Nanobody design against an actinomycete SseB N-terminal domain-containing protein

Target sequence: MRQQARANPGQWIYSIDPDIGDPNGQVPGWAIRGGYPTTPDGQIDTRGYRANPNYRPGPRTLGLPRPTNRVERALELAATGYGPKENLLRALADAELCMLTVPGQPGHVLVADEAGRSMLVGYTSPTRVPAGTSYLQVPVRTLLPGLGGALLRLNPGTPPTVTLPGDDLVRLLGQ

Starting nanobody (VHH) sequence: QVQLQESGGGLVQPGGSLRLSCAASGTTVDDNYMGWYRQAPGKERELVASISVVSFINYAESVEGRFTISRDNVKNTLYLQMNSLKPEDTAMYYCRDFDKGSWGQGTQVTVSS

The target is an SseB protein N-terminal domain-containing protein from Actinomycetes, possibly a single domain of it. The site spans a loop carrying N54 and R56, a helical region from A78 to L89, and a stretch from P160 to D168 that includes a short strand. Numbering is sequential along each chain and follows no antibody scheme.

In the starting binder, CDR2 lies against the helical region and strand, CDR1 touches the loop and helical region through Y33, and CDR3 meets the loop. All structures here are computer models, and all binding effects are predicted from them rather than measured. Each variant is made from the template, meaning the best design so far.

1. R96Y, in CDR3, improves predicted binding. The arginine hydrogen-bonds to target N54, whereas the tyrosine rests against that residue. A neutral ring may suit this spot better than a positive charge, given that the same target loop carries R56. Y96 joins the template.

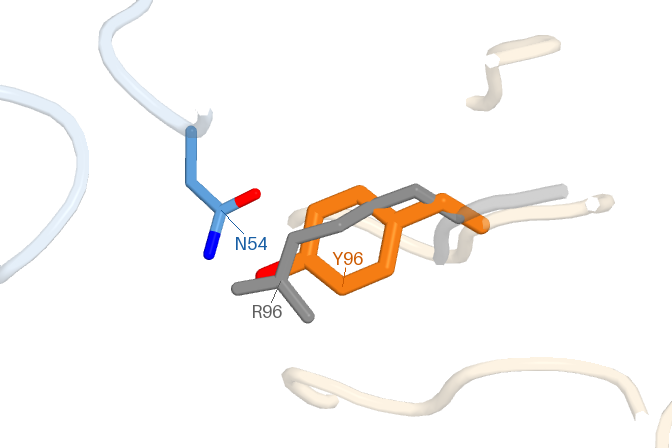
R96Y beside target N54, with the old side chain in gray, the new one in orange and the target in blue. Throughout, dashed lines are the polar contacts of just the one model drawn; some don't hold up in repeat predictions, and the text doesn't count them.

2. S52G+F98M ranks far lower than the template. In CDR2, S52 touches target A79 and hydrogen-bonds to its backbone, while glycine makes no lasting contact. In CDR3, F98 lies against target R56, which methionine only grazes. Losing the serine hydroxyl and loosening CDR2 could account for the drop, but the two mutations are not tested separately. Neither is kept.

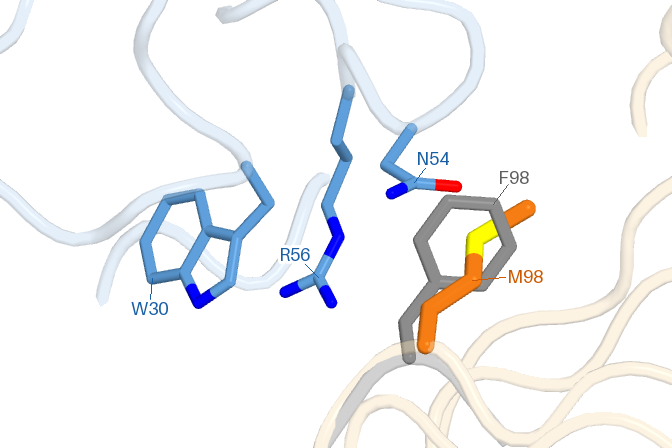
F98M with target W30, N54 and R56.

3. Y33D, in CDR1, is predicted to bind much more weakly and is dropped. The tyrosine contacts target R56, T80 and G81, linking the loop to the helical region. With aspartate, the binder cannot be placed reliably. Although a carboxylate could in principle pair with R56, the result suggests that the reach and broad face of the ring matter more.

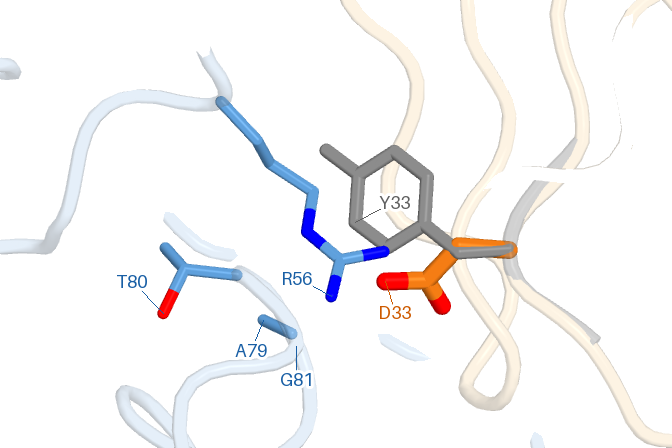
Y33D laid onto the template's pose, with target R56, A79, T80 and G81.

4. With F56L, in CDR2, predicted binding is sharply reduced. The phenylalanine sits against target A79 and P160, a nonpolar patch, and the leucine variant has no well-defined binding mode. Leucine is also hydrophobic, so the size and flatness of the ring are probably what count. The template keeps F56.

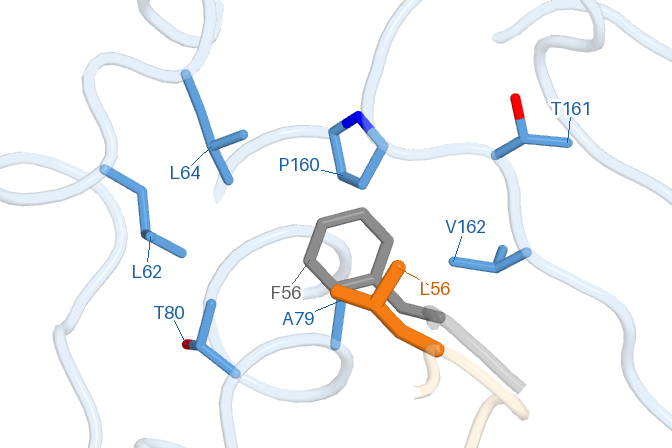
F56L among target residues including L62, A79 and P160.

5. Y33H+F56L is a far poorer predicted binder, and the template stands. The mutations replace the ring on target R56, T80 and G81 and the ring on target A79 and P160, and no dependable complex emerges. F56L alone already causes a large loss, so this says little about histidine at position 33.

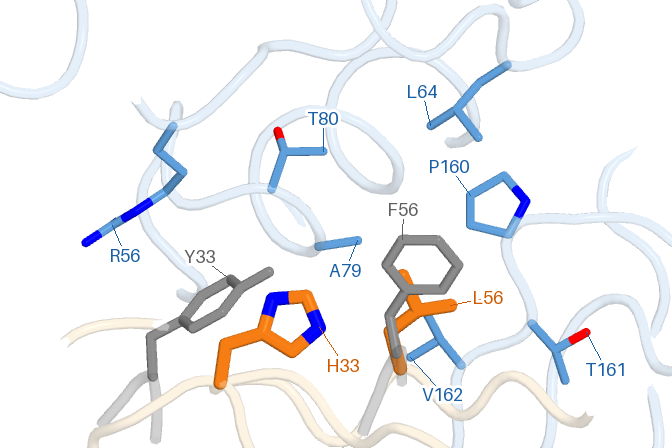
Y33H+F56L with target residues including R56, A79, T80 and P160.

6. V54Y+F98S is predicted to bind more tightly. In CDR2, V54 contacts target A78, A79, K85, V162 and L164. The tyrosine gives up the two alanines but extends to target L88, L89, T163 and P165, and it hydrogen-bonds to D168. The backbone hydrogen bond to target T163 persists. The ring appears to fill a largely nonpolar recess between helix and strand, with a polar partner at its far end. In CDR3, serine trades the phenylalanine's packing against target R56 for a hydrogen bond.

Elsewhere, binder D31 gains a salt bridge to target K85 and binder V53 picks up target A78. Binder Y33 loses target G81, and framework Y37 loses its packing and hydrogen bond with target P53. Neither mutation can be credited alone, and both enter the template.

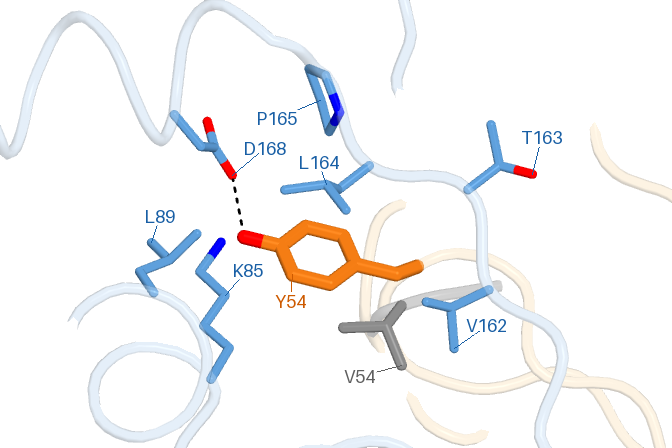
V54Y with target residues including K85, L89, T163, P165 and D168.

7. F56L, repeated on the new template, again ranks far lower. Here the phenylalanine touches target L62 as well as A79 and P160, and with leucine the binder's placement is uncertain. The added contacts around binder Y54 apparently cannot compensate for losing this ring, so F56 stays.

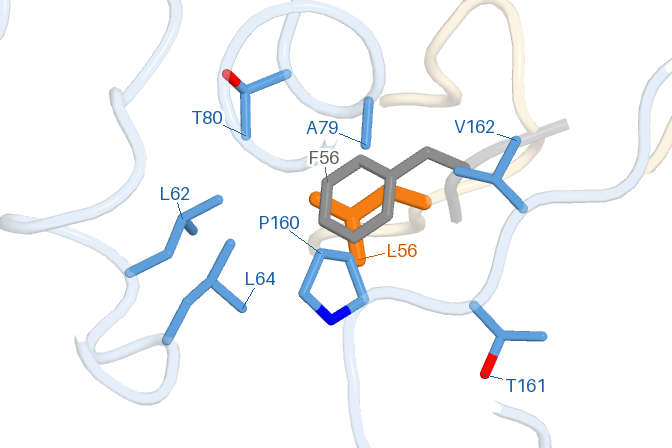
F56L with surrounding target residues, including L62, L64, A79 and P160.

8. Y54N greatly reduces predicted binding and is discarded. The tyrosine reaches from target K85, L88 and L89 across to the strand and D168, while the asparagine variant yields no trustworthy arrangement. Asparagine can form hydrogen bonds, but it is probably too polar for the leucines and valine here and too short to reach D168.

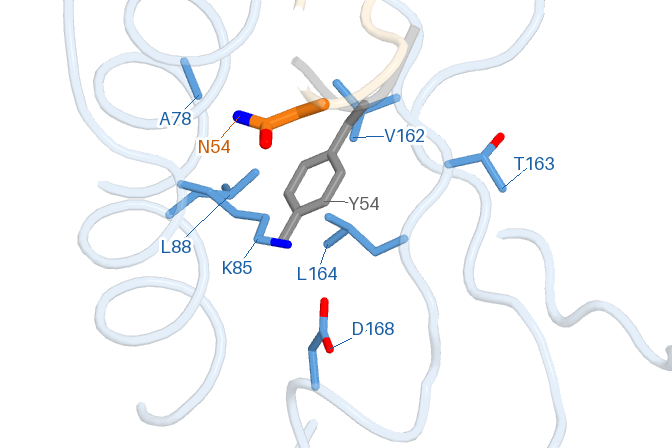
Y54N with target residues including K85, L88, V162 and D168.

9. D31Y+Y54M is predicted to bind far worse. The first mutation removes the CDR1 charge that pairs with target K85, and the second removes the ring and hydroxyl that reach target D168. The modelled complex is too uncertain to show new contacts. Flexible methionine may fit the recess poorly, though either change could be responsible. Neither is carried forward.

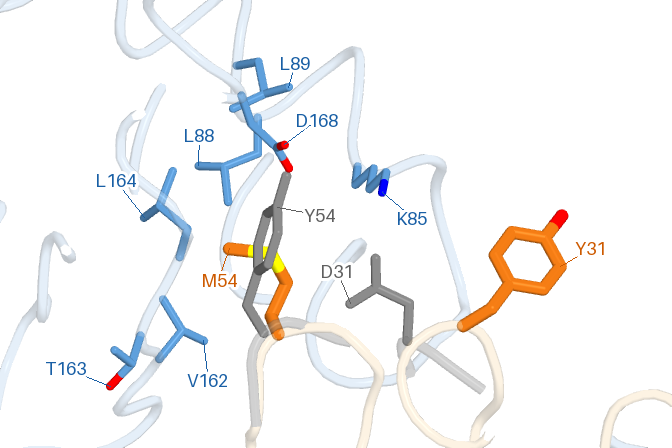
D31Y+Y54M laid onto the template's pose, with target residues including K85, L88, L89 and D168.

10. Y33Q+Y96L gives a much poorer predicted binder. In the template, Y33 lies against target R56 and T80, and Y96 now both touches and hydrogen-bonds to target N54. Without the two rings, the model settles on no clear orientation. This agrees with Y33D in suggesting a need for the ring at 33, but the share due to Y96L is unknown. Both tyrosines stay.

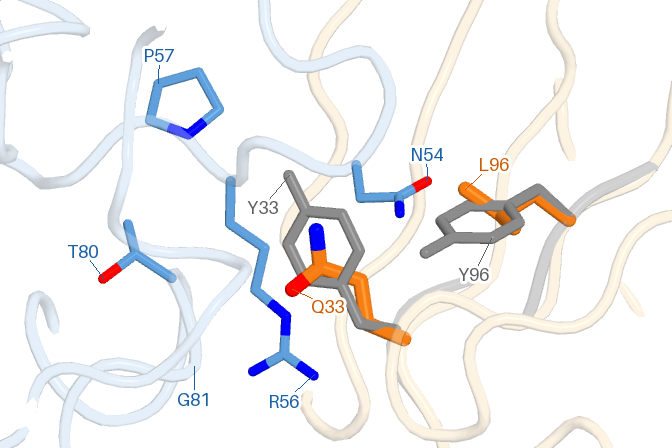
Y33Q+Y96L laid onto the template's pose, with target N54, R56, P57, T80 and G81.

11. For Y54F+F56Y, predicted binding is strongly reduced, and the template is retained. Binder position 54 loses the hydroxyl suited to target D168, while position 56 gains one beside nonpolar target L62, A79 and P160. No reliable pose results. Valine at 54 managed without a hydroxyl, which casts some suspicion on F56Y, but neither mutation is isolated.

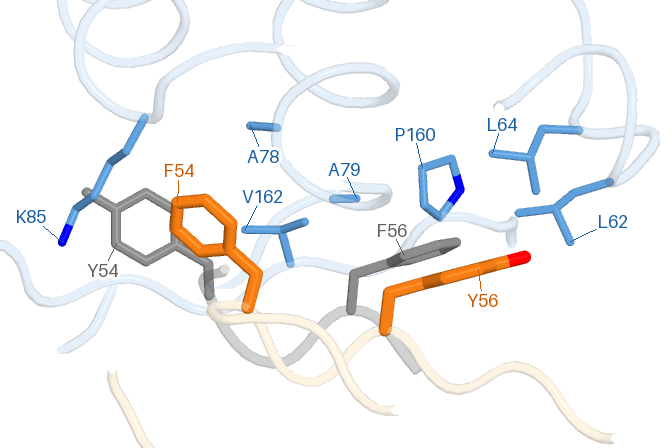
Y54F+F56Y with target residues including L62, A79, K85, P160 and V162.

12. S55Y, in CDR2, ranks lower and is not kept. Serine and tyrosine both merely brush target T161, so the larger side chain adds no real interface. The contacts do not explain the decline.

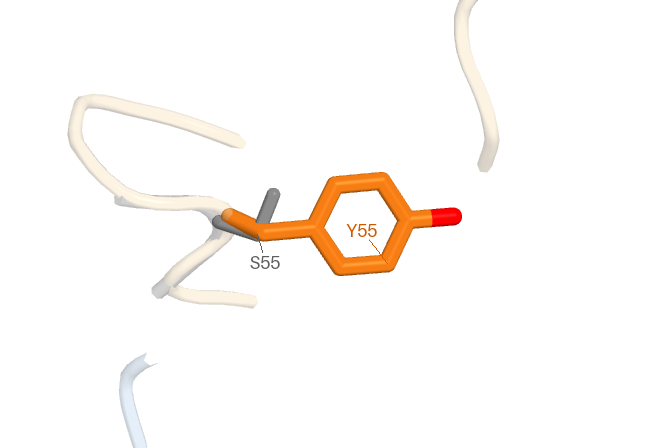
S55Y, with no target residue close enough to be drawn.

13. D31E leaves predicted binding essentially unchanged. The aspartate forms a salt bridge with target K85, whereas the longer glutamate keeps the charge but finds no consistent partner. That salt bridge therefore seems to contribute little. The template keeps D31.

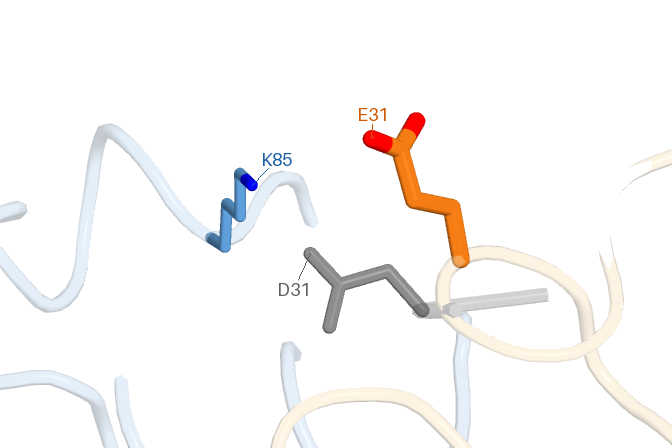
D31E with target K85.

14. Y54I+S98F is predicted to bind more weakly. Isoleucine behaves much like the original valine: it contacts target A78, A79, K85 and V162 and keeps the backbone bond to T163, but does not reach L88, L89 or D168. Phenylalanine again leans on target R56, replacing the serine's hydrogen bond.

The surroundings also largely revert. Binder Y33, Y37 and S52 regain contacts with target G81, P53 and A79, respectively, while binder D31 loses its salt bridge and binder V53 and Y96 lose packing against target A78 and N54. The result supports Y54 and S98 as a pair, and both remain.

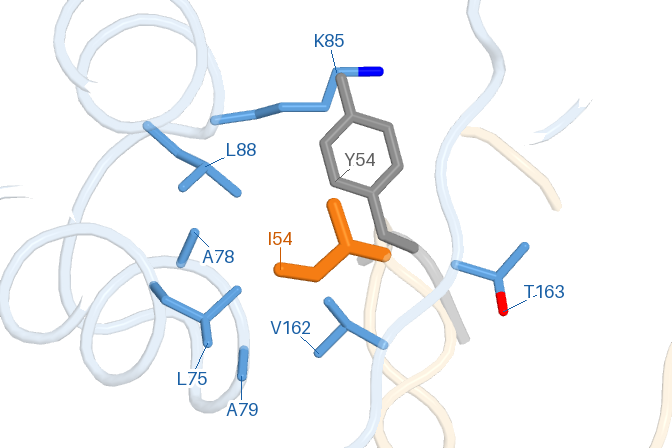
Y54I with target residues including A78, A79, K85, V162 and T163.

15. S55A+S98T reduces predicted binding and is set aside. Alanine, like serine, hardly meets target T161. Threonine only skims target W30 and R56, without the hydrogen bond that S98 makes to R56. Its extra methyl group may hinder that bond, although an effect of S55A on CDR2 cannot be excluded.

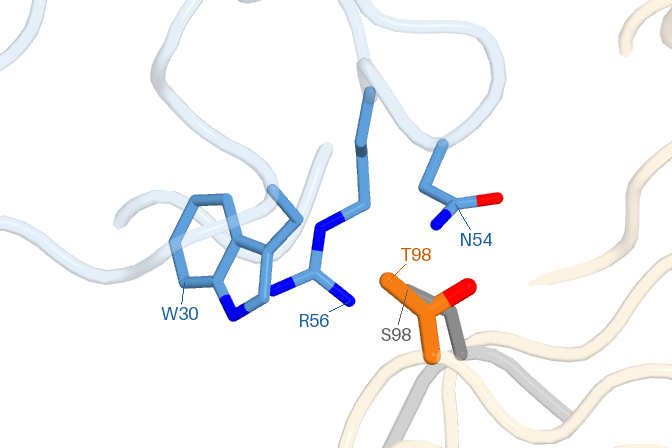
S98T with target W30, N54 and R56.

The best design overall is variant 6, which carries V54Y+R96Y+F98S relative to the start. It ranks far higher than the starting nanobody, and its interface is predicted with confidence.

Final sequence: QVQLQESGGGLVQPGGSLRLSCAASGTTVDDNYMGWYRQAPGKERELVASISVYSFINYAESVEGRFTISRDNVKNTLYLQMNSLKPEDTAMYYCYDSDKGSWGQGTQVTVSS

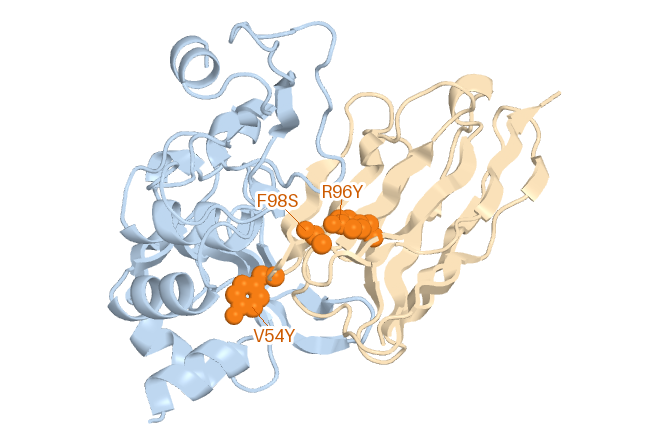
The final complex, with the target in pale blue, the binder in pale orange and the side chains changed by V54Y+R96Y+F98S as orange spheres.

The predictions favor a binder centered on CDR2, with aromatic side chains at positions 54 and 56. Tyrosine at 54 covers the nonpolar surface between helix and strand and hydrogen-bonds to target D168, while its backbone pairs with target T163. Phenylalanine at 56 suits target L62, A79 and P160. Nearby, binder S52 bonds to the backbone of target A79, and binder V53 rests on the helix.

At the target's N54 and R56 loop, the predictions favor tyrosines at binder positions 33 and 96 and, alongside Y54, serine at 98. Binder D99 adds a salt bridge to target R56 but is never varied, and the salt bridge from binder D31 appears dispensable.

The clearest substitutions to avoid are aspartate at 33, asparagine at 54 and leucine at 56, with a smaller predicted penalty for tyrosine at 55. Glycine at 52, threonine at 98 and the hydroxyl exchange between 54 and 56 also look unfavorable, though that evidence comes only from paired mutations.